# A minibinder for a Campylobacterales phosphoribosyltransferase

Target sequence: MYYYRFDEFKEDIERFSRQLGAYKPDIIVAIARGGVTFGHFLSEKLNLRALYTLNSIHYDGTIKRDDILLCNIPEIPPDSKVLVVDDIVDSGDTMLEVMTTLRRIYPESDFKSGALFYKKSASFIPDFKVREADRWIHFFWNKDE

Starting binder: RVIDVERVPNGKERGLAHVKRIYSHLSEDERRQLSVIIVYRKDGKLYALLKFRNGRRETVELRLVQ

Backbone model:
């Protein structure tokens, strides 16, 4: 288990911002809950007030596991540049579904993805990323055990 | 089709409450096939896009009643 500290996070915000380069998003959408802390600090770093969230929930019926509910999807104006962020892209399934959904609902806007951590084995690799995850990550904003 | 939904007053996620209501309008086969539910708002109305494992897709309106 890797304990991710706030001082590392501050440095990673800088690294992530540099990776964006000339890309200037109009909107940040954070995937709640995991992406919310990252989205907040990134929006301040980029001086961007248009910060929204959406919920991705794995729900559990009596005969189904790992089904996905996407809800509270923000309204996106046409011709927007939207950066969708999460804390980690592990399997990649959530980010893939979110990106596919947003592009389907809002075909007039541009969507790119970002994460602090990713696994190289993920089915979806974010467009912007800082660190490869090689073990379980405990983020400092998560409650202890 | 249109599914009437009720306001969700407490700390429950509104999307999860809608899942139960959506399931009640599906056949047993459809419930087994359903894999993704996407709840979104467009033009002031609430919709759910239902994605089934067999590739079928259906959009329903979720009409809030009080």
């Amino acid at each position: 288990m890797y304990y991710y500290r706030f001082d590392e996070f501050k440095e990673d915000i800088e690294r992530f911002s540099r990776q964006l380069g000339a890309y200037k998003p109009d909107i940040i959408v954070a995937i709640a809950r995991g992406g919310v802390t990252f989205g907040h600090f990134l929006s301040e770093k980029l001086n961007l007030r248009a910060l929204y969230t959406l919920n991705s929930i794995h729900y559990d019926g009596t005969i189904k596991r790992d089904d996905i509910l996407l809800c509270n999807i923000p309204e996106i104006p046409p011709d927007s540049k939207v950066l969708v962020v999460d804390d980690i892209v592990d399997s990649g399934d959530t980010m893939l579904e979110v990106m596919t959904t947003l592009r389907r609902i809002y075909p007039e806007s541009d969507f790119k993805s970002g994460a602090l951590f990713y696994k190289k084995s993920a089915s979806f690799i974010p467009d912007f990323k800082v660190r490869e995850a090689d073990r379980w990550i405990h983020f400092f904003w998560n409650k202890d055990e | 089709r249109v599914i009437d939904v009720e306001r969700v007053p407490n700390g429950k996620e509104r999307g999860l409450a809608h899942v139960k209501r959506i399931y009640s309008h599906l056949s047993e086969d459809e419930r087994r096939q359903l894999s993704v539910i996407i709840v979104y708002r467009k033009d002031g109305k609430l919709y759910a896009l239902l994605k089934f494992r067999n590739g079928r897709r259906e959009t329903v309106e979720l009409r809030l009643v009080q």

Every structure and effect on binding here is a computed prediction, plausible perhaps, but not measured.

## The binder's second strand

Q: Say we engineer I37→T into the binder. Gain, loss, or no real change in predicted binding?

A: Gain, and the edit is carried forward. In the second strand, I37 makes backbone hydrogen bonds with target I68 and L70, and its side chain rests against target Y59 and L69. Threonine, also branched and suited to strands, keeps all but the Y59 contact. Binder L16 now reaches that tyrosine, while binder Y23 stops packing against it and binder E13 leaves target I57. The smaller side chain may let the first helix settle differently.

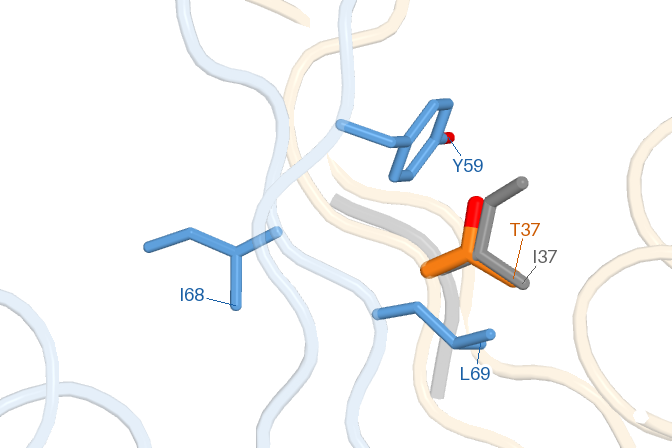
I37→T beside target Y59, I68 and L69, with the old side chain gray, the new one orange and the target's residues blue. In every panel, a dashed line is a polar contact in that particular model; some don't hold up in repeat predictions, and the text doesn't count them.

Q: Could R32→E/I38→Q boost the binder's predicted affinity?

A: No, it likely reduces binding greatly. R32, in the second helix, lies against target I63, and I38, in the second strand, against target L70 and T101. The candidate has no reliably modelled placement. A polar amide may suit the surface around target L70 poorly, but this pair alone cannot assign the blame.

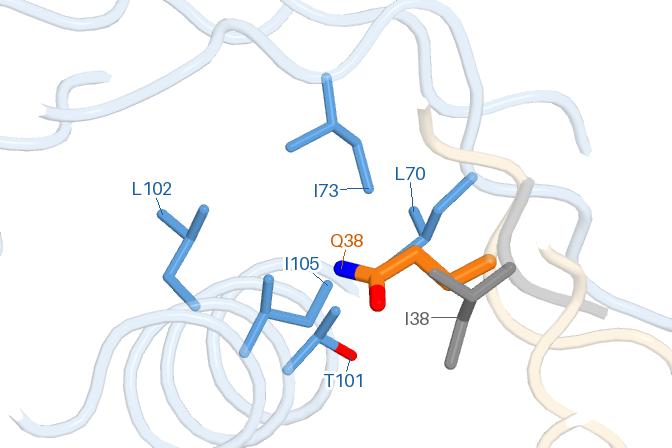
I38→Q laid onto the earlier design's pose, near target L70, I73, T101 and I105.

Q: Weaker or stronger: the binder with I38→F/D43→Y?

A: Far weaker, by prediction, and where it sits becomes uncertain. Loop residue D43 only grazes target E75, so I38 has more contact to lose. Phenylalanine is hydrophobic too, but its ring may not fit beside target L70 and T101. The new tyrosine could also contribute.

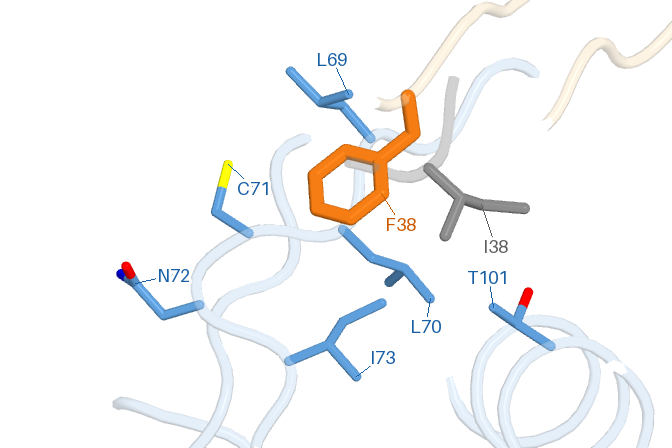
I38→F with target L70, I73 and T101.

## The first helix and the neighbouring strand

Q: Suppose we introduce L16→F/L34→I. Does predicted binding rise, fall or hold?

A: It falls. L16, in the first helix, nestles against target Y59 and L69, whereas phenylalanine merely brushes target N72, suggesting that the ring cannot use leucine's site. Binder loop position 34 skims target D67 with either side chain. Binder Y23 also replaces R32 against target I63.

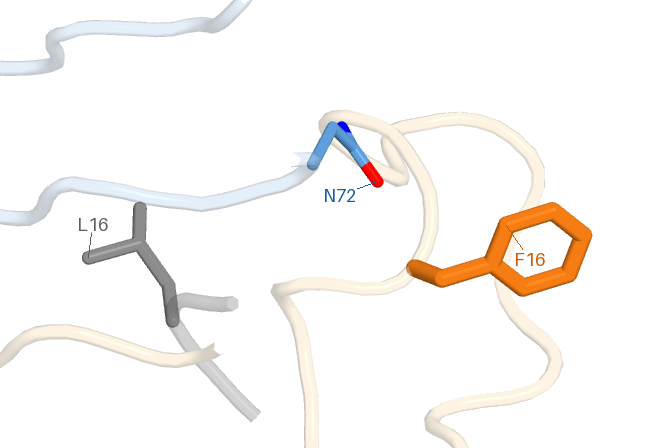
L16→F near target N72, with the old binder laid onto the new pose.

Q: Might E13→D/I38→M tighten the modelled interaction?

A: No, binding is expected to drop sharply. Loop residue E13 has no consistent partner in the best design so far, while I38 meets target L70 and T101. No dependable complex emerges for the candidate. Flexible methionine may be a poor substitute for branched isoleucine, though its effect is not isolated.

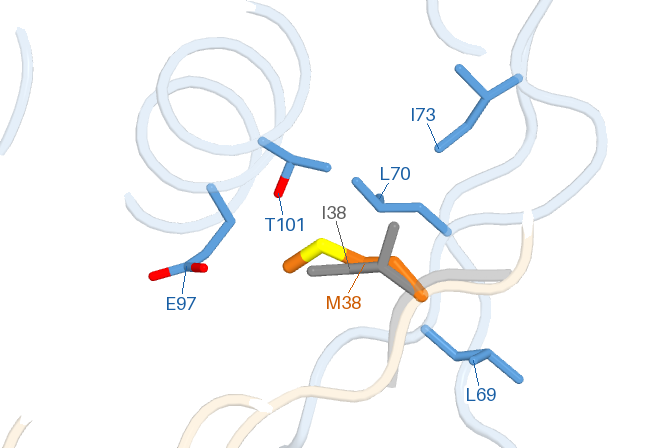
I38→M with target L70, I73, E97 and T101.

## The second strand and the charges around it

Q: Weaker or stronger: the binder carrying R41→M/R53→Q?

A: Weaker, in the prediction. Loop residue R53 forms a salt bridge with target D67; neutral glutamine loses it and leans on target K64. In the second strand, R41 lightly touches target E75 and Y106, and methionine keeps only the touch on E75. The lost charge pair seems the likelier cause.

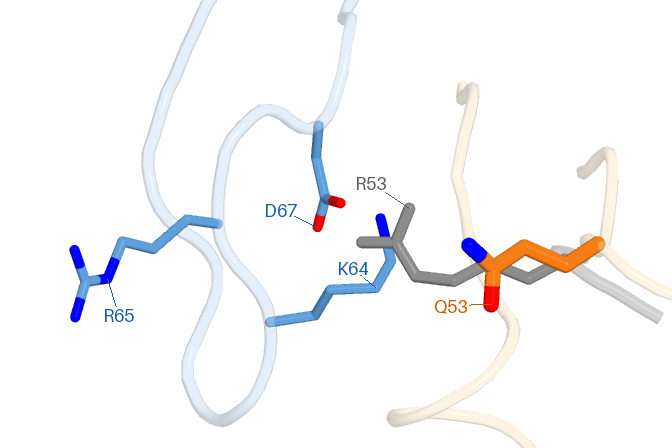
R53→Q with target K64, R65 and D67.

Q: Say we build in E13→V/K51→S. Gain, loss, or no real change?

A: A predicted loss. K51, in the third strand, makes a salt bridge with target E97, which short, uncharged serine hardly reaches. Binder R57 takes up a bridge to that glutamate, binder Y23 gains a hydrogen bond to target Y59, and the new V13 grazes target I57. These contacts apparently fail to compensate.

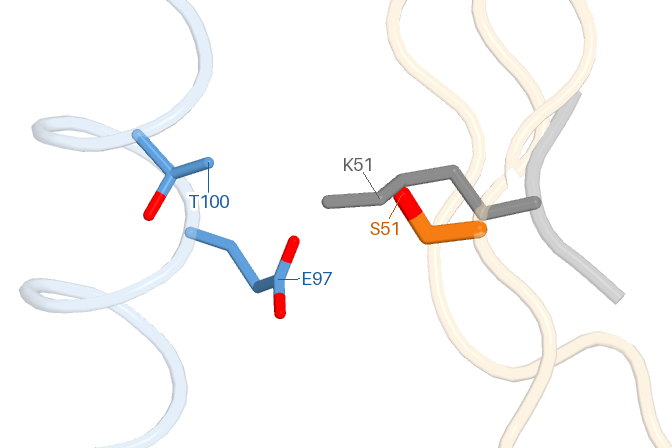
K51→S with target E97 and T100.

Q: Could I38→Y/V39→I raise the computed affinity?

A: No, it likely lowers it a great deal. I38 lies against target L70 and T101, and its strand neighbour V39 shares a backbone hydrogen bond with target L70. The candidate cannot be placed with confidence. Isoleucine adds only one carbon to valine, so the bulky, polar-tipped tyrosine is the stronger suspect.

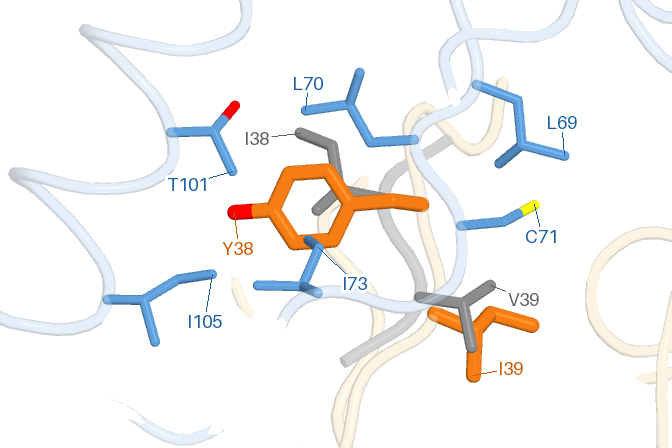
I38→Y/V39→I with target L69, L70, C71 and T101.

Q: Weaker or stronger: the binder with R32→E alone?

A: Neither; predicted binding stays about level, and the edit is not kept. Both side chains rest against target I63, presumably through their carbon stems, whatever their charge. This points to I38→Q, alone or in combination, as the source of the earlier loss with R32→E/I38→Q.

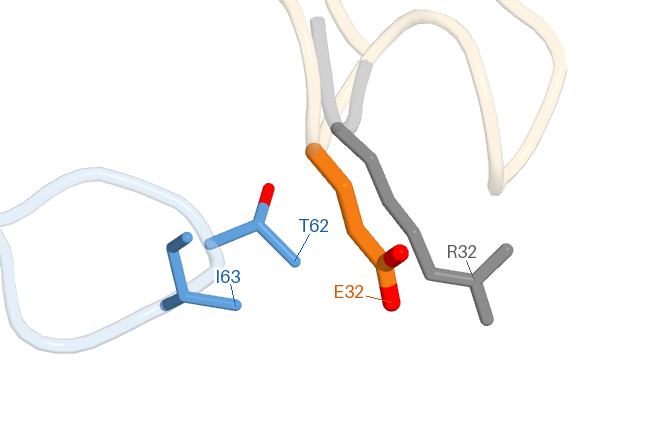
R32→E with target T62 and I63.

## The surface around target Y59 and L69

Q: Suppose we make K12→E/Y23→K. Gain, loss, or little difference?

A: A predicted gain, and both edits join I37→T in the best design so far. Binder loop position 12 has no lasting target contact either way. In the first helix, Y23 skims target Y59, G61, T62 and D67, and lysine skims just Y59 and D67. Binder R32 leaves target I63. These contacts do not explain the improvement.

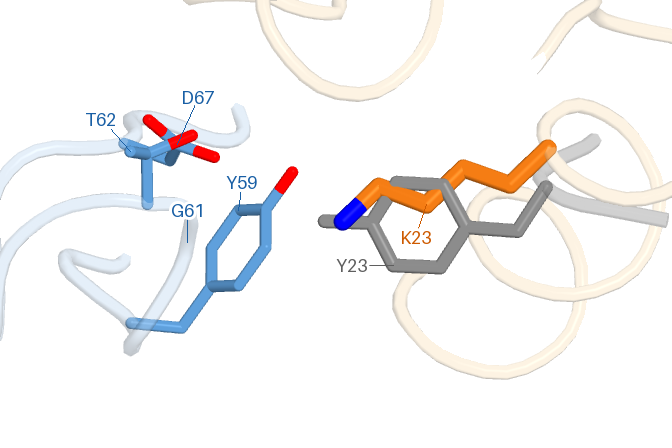
Y23→K with target Y59, G61, T62 and D67.

Q: Could V39→L/R57→V strengthen predicted binding?

A: Yes, it likely does, and both edits are carried forward. Leucine preserves valine's backbone hydrogen bond to target L70 and extends onto target L69 and C71. In the fourth strand, R57 holds a positive charge near target R104, whereas neutral valine only brushes that residue. Fuller hydrophobic packing, less repulsion, or both may account for the gain.

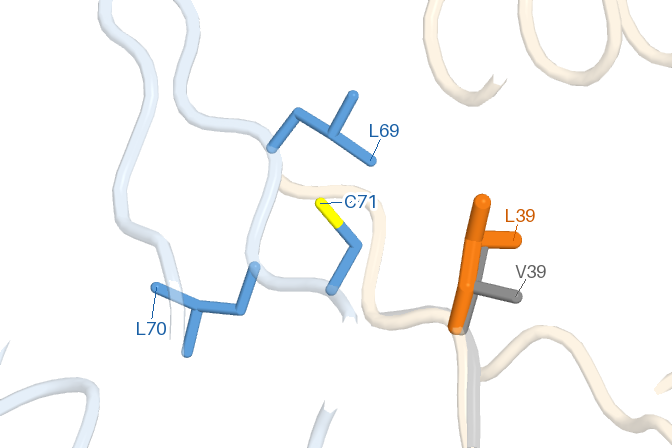
V39→L with target L69, L70 and C71.

Q: Stronger or weaker: the binder with G15→N?

A: Weaker, as modelled. G15, in the first helix, makes only faint contact with target L69. Asparagine reaches target C71, but binder L16 comes off target L69 and binder R53 loses a salt bridge with target D66. A side chain here may wedge the helix out of position.

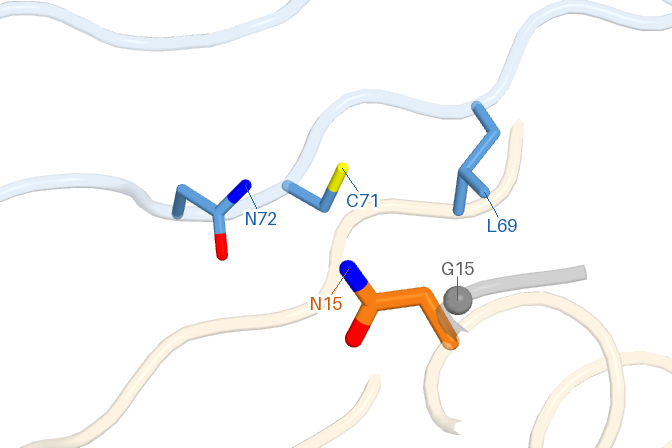
G15→N with target L69, C71 and N72.

Q: Say we put V19→D/L39→Q into the binder. Gain, loss, or no real change?

A: A large predicted loss. V19, in the first helix, covers target Y59 and L69; aspartate retains only L69, which binder L16 now loses. Q39 keeps leucine's contacts, and binder R41 gains a backbone hydrogen bond to target Y106. Yet both edits press polar groups against a greasy surface, where shedding water is probably costly.

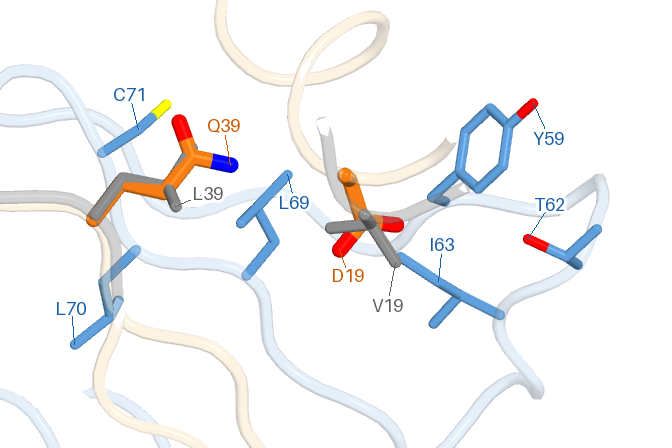
V19→D/L39→Q with target Y59, L69, L70 and C71.

## The charged rim and the strand pairing

Q: Could L49→E boost the expected affinity?

A: No, it likely reduces binding. L49, in the third strand, lies along target R104, and glutamate turns that contact into a salt bridge. Meanwhile binder R53 loses its bridge to target D66 and approaches the like charge of target R65. The new ion pair may not repay those changes and the loss of leucine's packing.

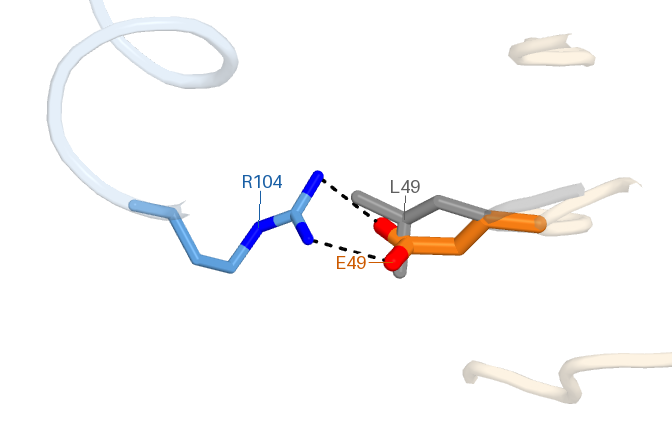
L49→E with target R104.

Q: Weaker or stronger: the binder with L39→V/R53→Y?

A: Weaker, the prediction says. Returning to valine keeps the backbone bond to target L70 and the contact with target C71, but gives up target L69. Tyrosine trades the salt bridges with target D66 and D67 for a hydrogen bond to D67 and packing against target R65. Binder R32 also meets target T62. Either edit could explain the decline.

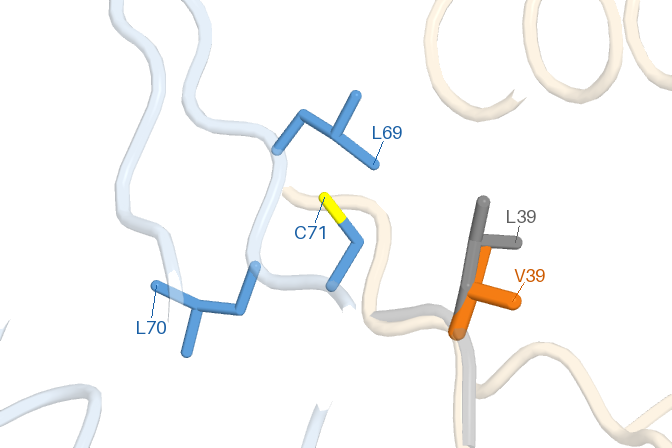
L39→V with target L69, L70 and C71.

Q: Suppose we introduce S35→G/R41→E. Does computed binding rise, fall or hold?

A: It falls. Both positions belong to the second strand. Glycine retains serine's backbone hydrogen bond with target I68, but its flexibility may loosen the strand. R41 grazes target E75 and Y106, while glutamate grazes only Y106, perhaps repelled by E75. Binder R53 also loses its bridge to target D66.

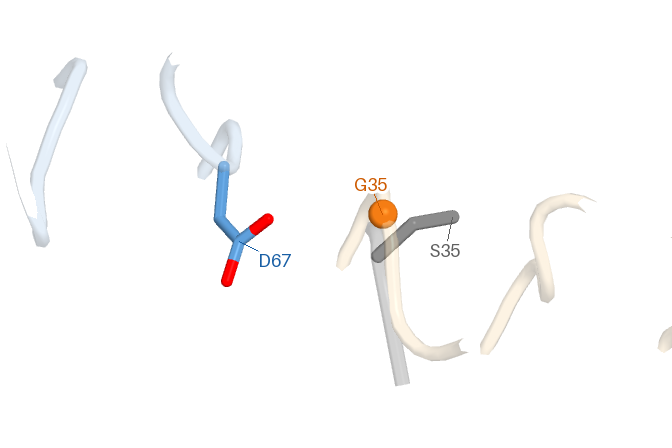
S35→G with target D67.

## The whole interface

The best design overall carries K12→E/Y23→K/I37→T/V39→L/R57→V. It is predicted to bind far better than the starting binder, with a confidently modelled interface.

Final binder: RVIDVERVPNGEERGLAHVKRIKSHLSEDERRQLSVTILYRKDGKLYALLKFRNGRVETVELRLVQ

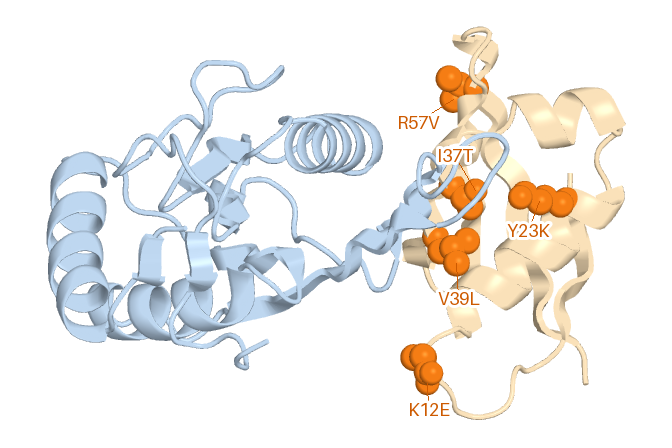
The final complex, with the target pale blue, the binder pale orange and the side chains that differ from the start as orange spheres.

The predictions favor a binder strand that pairs its backbone, at positions 35, 37 and 39, with target I68 and L70. Threonine is preferred to isoleucine at 37, and leucine appears to suit 39, although that evidence comes from paired edits. I38, against target L70 and T101, looks especially worth keeping: every candidate with glutamine, phenylalanine, methionine or tyrosine there fares far worse, though each carries a second edit. Binder V36 against target I68 and E97, Y40 against target I73 and I105, and K42 bonded to the backbone of target I105 extend this surface, but are untested.

In the first helix, the predictions favor aliphatic L16 and V19 over target Y59 and L69, with glycine at 15. At the rim they favor positive K51 facing target E97, positive R53 facing target D66 and D67, and uncharged, nonpolar L49 and V57 beside target R104.

They argue against a ring at binder position 16, polar groups at 19 and 39, and perhaps glycine in the pairing strand. They also disfavor gaining a new contact, even a salt bridge, at the expense of the packing that L16 and L49 provide.